# Substitutions in a minibinder against an Azospirillum helix-turn-helix protein

The target was a helix-turn-helix protein from Azospirillum, possibly a single domain of it.

Target sequence: MQDTLKLPAWGPEDLKAWRGRLKLKQEEAAALLGISRRAYGSREQPGATISRETVMACLYIEQQRKEVA

Starting binder sequence: SAELNAAILRELIEILERHVKKLRAAGTGSLEETIETVAIPFILVQHARDIVRKHGPDLDPSLVRRAERIADELDRVIRRKLAEAAAADASQ

Predicted complex (target, then binder):
Amino acid sequence: MQDTLKLPAWGPEDLKAWRGRLKLKQEEAAALLGISRRAYGSREQPGATISRETVMACLYIEQQRKEVA
Amino acid sequence: SAELNAAILRELIEILERHVKKLRAAGTGSLEETIETVAIPFILVQHARDIVRKHGPDLDPSLVRRAERIADELDRVIRRKLAEAAAADASQ
Repeated sequence: MQDTLKLPAWGPEDLKAWRGRLKLKQEEAAALLGISRRAYGSREQPGATISRETVMACLYIEQQRKEVA
Repeated sequence: SAELNAAILRELIEILERHVKKLRAAGTGSLEETIETVAIPFILVQHARDIVRKHGPDLDPSLVRRAERIADELDRVIRRKLAEAAAADASQ
């Protein structure tokens, strides 16, 4: 069952999809999260684990950008 | 919804609490390393505060108090870590 009150775990493809929805290059996505481009890029590699804090930060950034737009 | 916002805030509180403990236990690194370490946690402080500001009246008061306390605590810890790292870099 999909529970919209609790977000599922993210893999690299989910992070890539987030970046795609915001139409960002990896460097730009890294800047929004405050980490290096290399650190960001490693999270988009197959097998990478995406921390809950990263998921929550990405979704907050997406929400904020929708409210501004 | 109030239920969604409460669920999100509960998860944020748990994450923020873990980061307070982690940052207090960590030694002082360079300023650059410290900035990168605290960037995402600081975004989440803002997230929690935003939920409280926008939706606090619709949430359980005890949940709001928990969120406010931990967001303030992590903010203080982050600022202290950055100040320590900046001072260390400046005195080299």

All structures and binding effects described here were predicted by computation, not measured in a laboratory.

Step 1. The first substitution was E to K at position 11, in the binder's first helix, where the glutamate formed a salt bridge with the target's R52. The predicted effect was strongly negative, and the starting design remained the running best. The variant could not be placed reliably on the target. Reversing the charge probably turned an attraction to R52 into a repulsion.

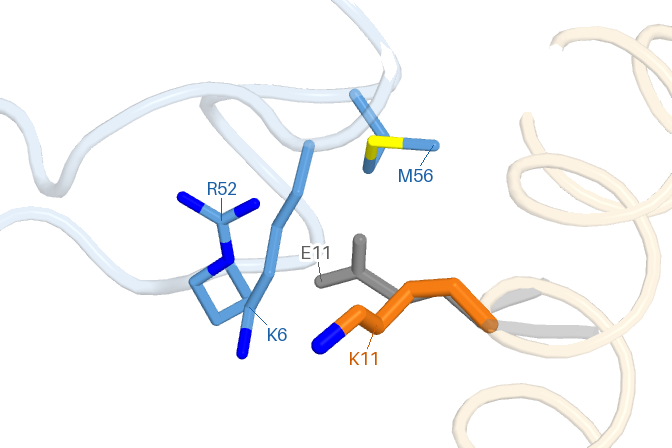
E to K at position 11, overlaid on the earlier design's pose, with the old side chain in gray, the new one in orange and the target's K6, R52 and M56 in blue. In every panel, a dashed line is a polar contact in that particular model; only those that persist from model to model count as bonds in the text.

Step 2. L to M at position 44 replaced a leucine in the binder's second helix that lay against the target's E53, M56 and A57. This was expected to hurt badly and was not kept. The methionine held on to E53 alone. Although both side chains are hydrophobic, the branched leucine probably filled this patch in a way the slimmer, more flexible methionine could not.

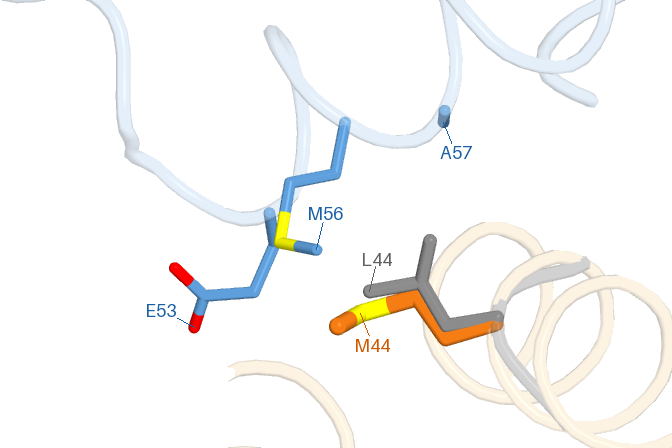
L to M at position 44, with the target's E53, M56 and A57.

Step 3. Farther along the second helix, K to P at position 54 removed a lysine that paired with the target's E67. The predicted effect was negative, so the running best stood. The proline made no lasting contact with the target. The lost salt bridge and proline's tendency to distort a helix could both have contributed, and this step did not separate them.

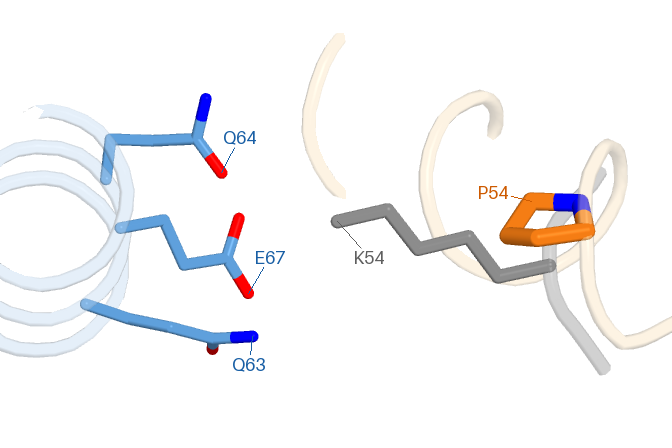
K to P at position 54, with the target's Q63, Q64 and E67.

Step 4. D to P at position 50 changed a second-helix aspartate that touched the target's Y60 and sat near the like charge of its E67. The substitution was expected to hurt severely and was dropped. No dependable binding pose emerged. Proline lacks the amide hydrogen needed for helical hydrogen bonding, so disruption of the helix probably outweighed any relief of charge repulsion.

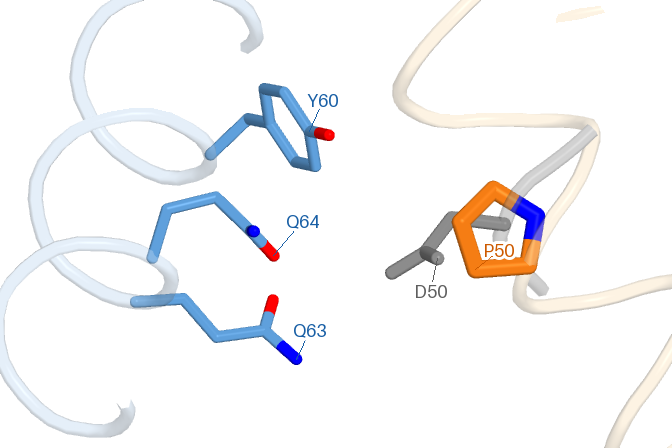
D to P at position 50, with the target's Y60, Q63 and Q64.

Step 5. In the first helix, L to M at position 12 altered a leucine resting on the target's M56. The predicted effect was neutral, and leucine stayed. The methionine kept that contact, while the binder's I15 also reached M56 and its I43 lost touch with the target's Y60. This site apparently accepted either hydrophobic shape.

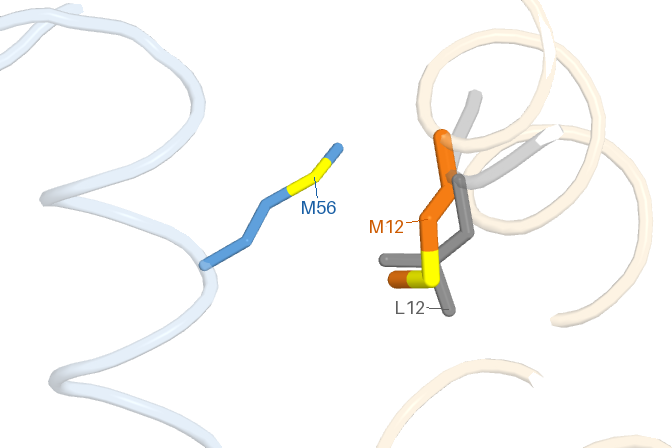
L to M at position 12, with the target's M56.

Step 6. A to G at position 39 removed a second-helix methyl group that sat against G34, in a target loop. This was expected to hurt, and the running best was unchanged. The glycine only grazed the target's L33 and G34. Having no side chain probably left a gap, and glycine may also have loosened the helix.

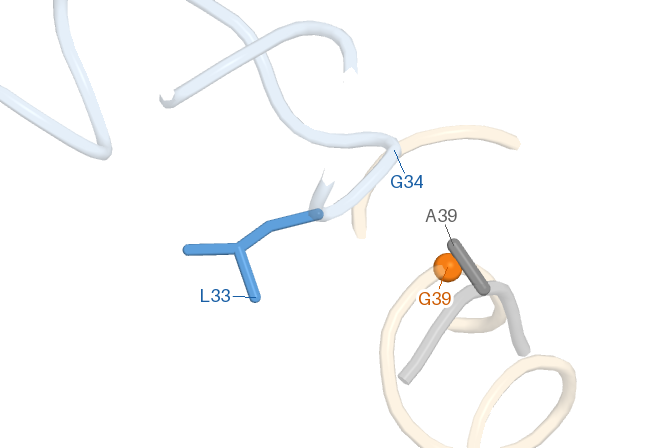
A to G at position 39, with the target's L33 and G34.

Step 7. S to M at position 1 changed the binder's N-terminal residue, which had no persistent contact with the target. It was expected to make no real difference and was not adopted. The methionine also stayed off the interface, where its extra hydrophobic surface presumably had nothing to engage.

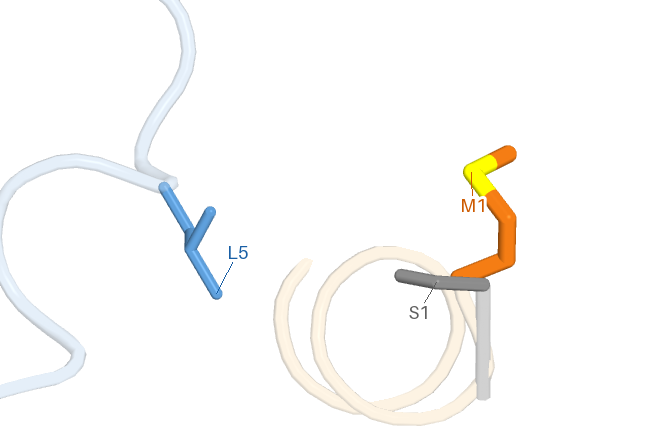
S to M at position 1, with the target's L5.

Step 8. A to S at position 39 added a hydroxyl to the alanine beside the target's G34. The predicted effect was positive, and this variant became the running best. The serine preserved the close fit and formed a hydrogen bond to the G34 backbone, while the binder's I8 gained a contact with the target's L7. Loops often leave backbone groups available for hydrogen bonding, and serine probably suited this one by supplying a partner with little added bulk.

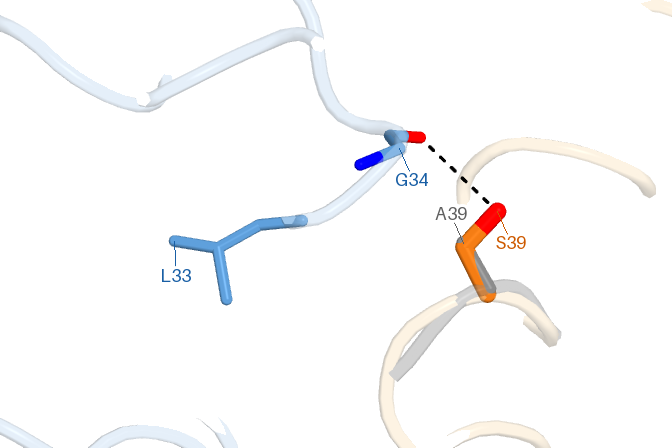
A to S at position 39, with the target's L33 and G34.

Step 9. On the design now carrying S39, I to E at position 40 replaced a second-helix isoleucine nestled against the target's L33 and E53. The predicted effect was heavily negative, and isoleucine was retained. The modelling found no trustworthy arrangement for the complex. Glutamate probably suited neither neighbor, since it would bring a charge up against the nonpolar L33 and repel E53.

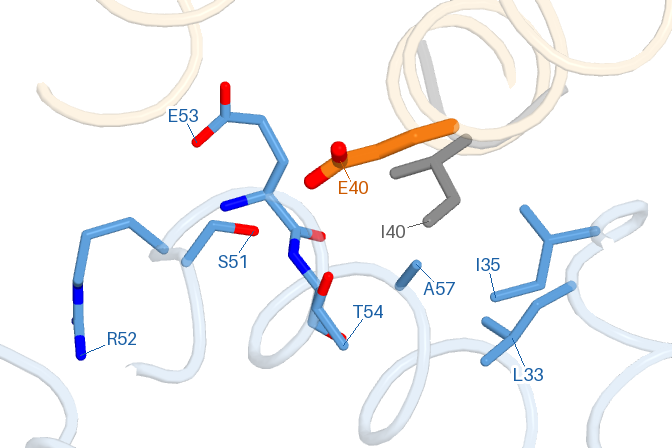
I to E at position 40, overlaid on the earlier design's pose, with target residues including L33, E53, T54 and A57.

Step 10. E to D at position 3 shortened a glutamate at the start of the first helix, which in the running best touched the target's L5. No appreciable effect was predicted, and the substitution was left out. The aspartate only brushed L5, suggesting that this peripheral contact mattered little.

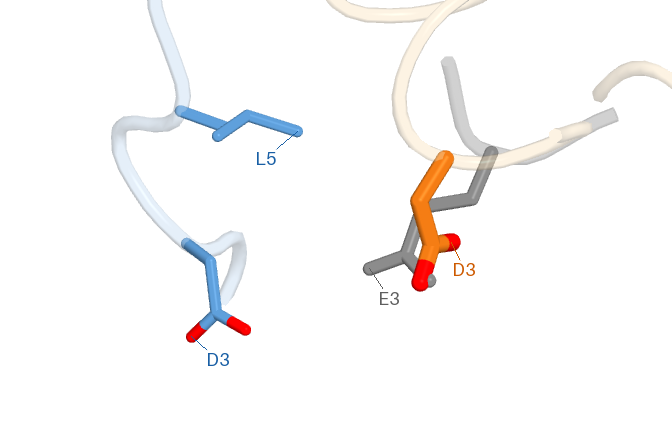
E to D at binder position 3, with the target's D3 and L5.

Step 11. I to V at position 40 trimmed one carbon from the isoleucine lying on the target's L33 and E53. This was expected to hurt and was not carried forward. The valine still touched both residues, so the contact partners alone did not explain the result. The smaller side chain may have filled the space less completely.

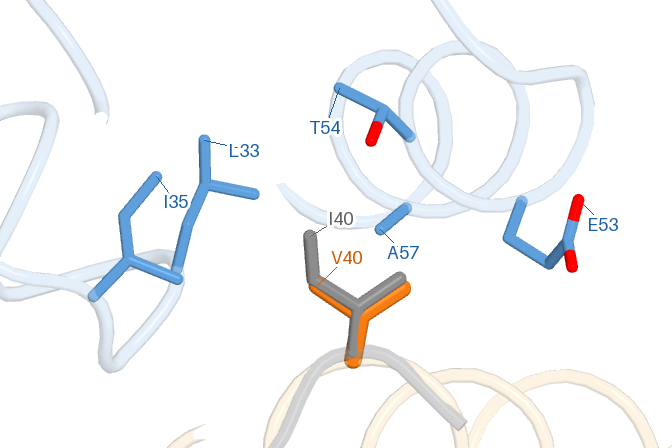
I to V at position 40, with target residues including L33, E53 and A57.

Step 12. E to Q at position 36 neutralized a second-helix glutamate that leaned on the target's I35 and hydrogen-bonded to the backbone of its S36. The predicted effect was neither positive nor negative, so the running best held. The glutamine only skimmed the target's G34, I35 and S36, while the binder's D50 gained a hydrogen bond to the target's Q63. Either the original loop contacts contributed little or the new bond offset their loss.

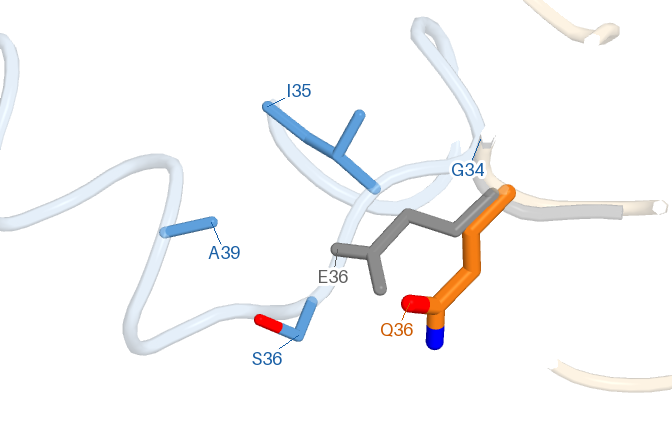
E to Q at binder position 36, with the target's G34, I35 and S36.

Step 13. E to A at position 3 removed most of the side chain that touched the target's L5. This was expected neither to help nor to hurt, and glutamate stayed. The alanine had no sustained contact with the target. Together with step 10, this suggested that the interface depended little on position 3.

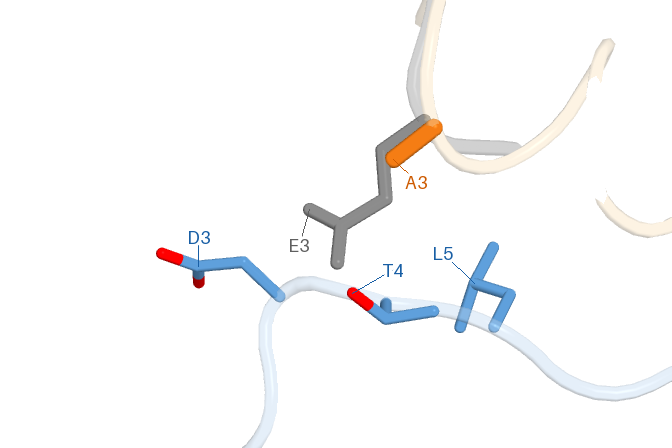
E to A at binder position 3, with the target's D3, T4 and L5.

Step 14. E to A at position 11 took away the glutamate that, in the running best, formed a salt bridge with the target's R52 and touched its M56. The predicted effect was negative, and the variant was set aside. The alanine contacted the target's L5 and M56, but the salt bridge was gone. Elsewhere, the binder's L4 and I8 lost the target's L5 and L7, respectively, while I40 reached the target's T54 and D50 hydrogen-bonded to its Y60. With step 1, this pointed to a need for negative charge opposite R52: removing it was predicted to be costly, and reversing it much more so.

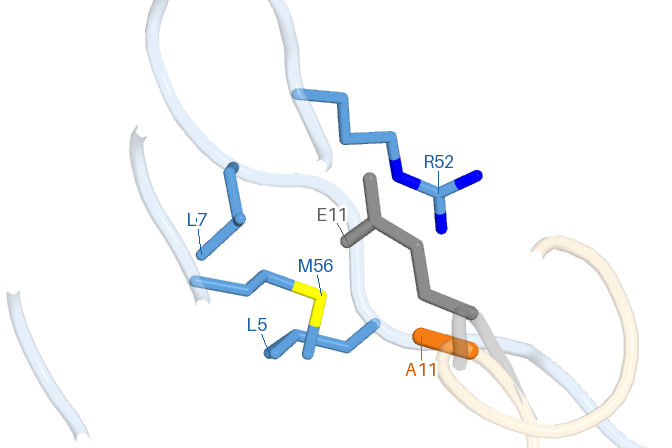
E to A at position 11, with the target's L5, L7, R52 and M56.

Step 15. H to Y at position 47 exchanged a second-helix histidine that touched the target's Y60 and, in the running best, hydrogen-bonded to the backbone of its M56. The substitution was expected to help, and it joined S39 in a new running best. The tyrosine gave up the hydrogen bond but lay against both M56 and Y60. Its larger aromatic ring probably covered this hydrophobic stretch of target helix well enough to outweigh the lost bond.

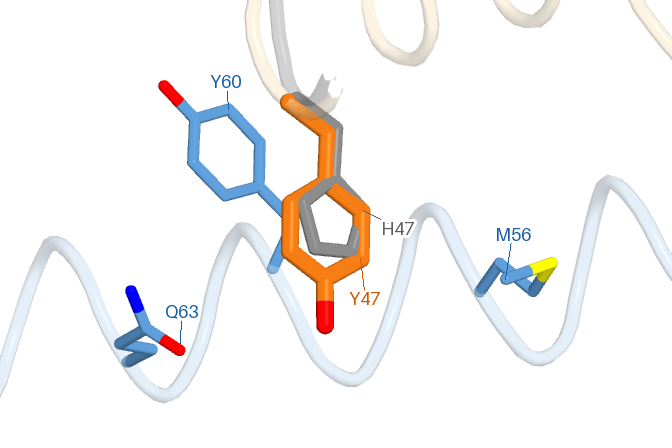
H to Y at position 47, with the target's M56, Y60 and Q63.

Step 16. On the design with S39 and Y47, I to Y at position 40 replaced the isoleucine that met the target's L33 and E53. A large negative effect was predicted, and the running best was kept. The tyrosine hydrogen-bonded to E53 but lost L33, and the binder shifted on the target. The binder's I15 and E36 came away from the target's R52 and I35, respectively. The binder's I8 moved from the target's L7 to L59, and A7 and E11 met L7 instead. The ring was probably too bulky for a site that, judging by all three substitutions, favored a nonpolar side chain of isoleucine's size.

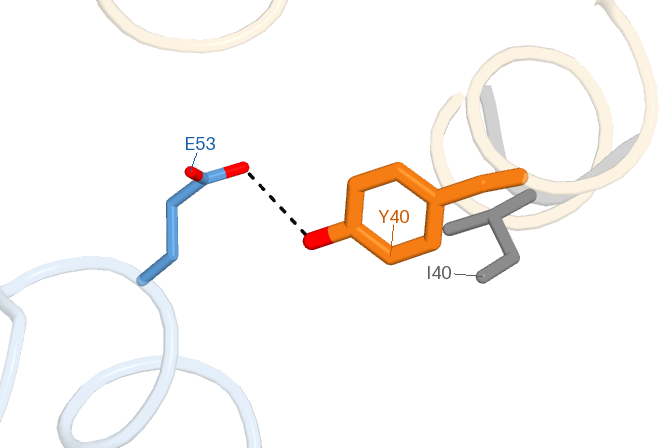
I to Y at position 40, with the earlier binder overlaid on the new pose and the target's E53 shown.

The best design overall came from step 15 and carried two substitutions, A to S at position 39 and H to Y at position 47. It was predicted to bind far better than the starting design, and its interface was modelled with confidence.

Final binder sequence: SAELNAAILRELIEILERHVKKLRAAGTGSLEETIETVSIPFILVQYARDIVRKHGPDLDPSLVRRAERIADELDRVIRRKLAEAAAADASQ

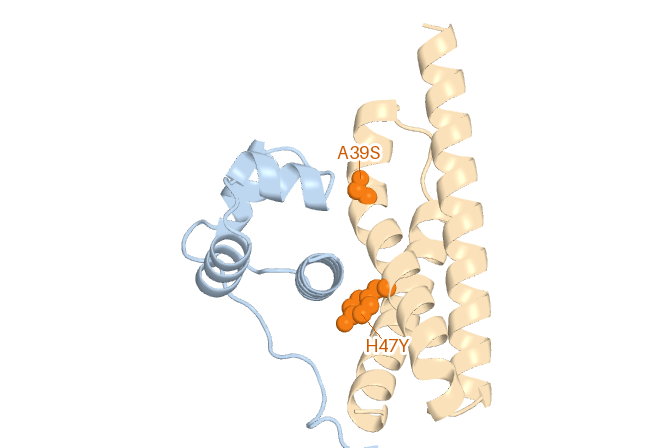
The final complex, with the target in pale blue, the binder in pale orange and the side chains that differ from the start as orange spheres.

Against this target, the predictions favored a closely fitted hydrophobic center on the binder's second helix: isoleucine at position 40 against the target's L33 and E53, leucine at 44 over E53, M56 and A57, and tyrosine at 47 against M56 and Y60. Beside it, they favored a small hydrogen-bonding serine at 39 for the target's G34 backbone and a glutamate at 11 opposite R52. Lysine at 54, facing the target's E67, was preferred to proline, the only alternative tried. The binder's I15, R18, H19 and I43 also lay in the final interface but were never varied, while positions 1, 3, 12 and 36 tolerated the substitutions tested. The predictions argued against removing or reversing the charge at 11, glycine at 39, a smaller, bulkier or charged residue at 40, methionine at 44, and proline in the helix at 50 or 54.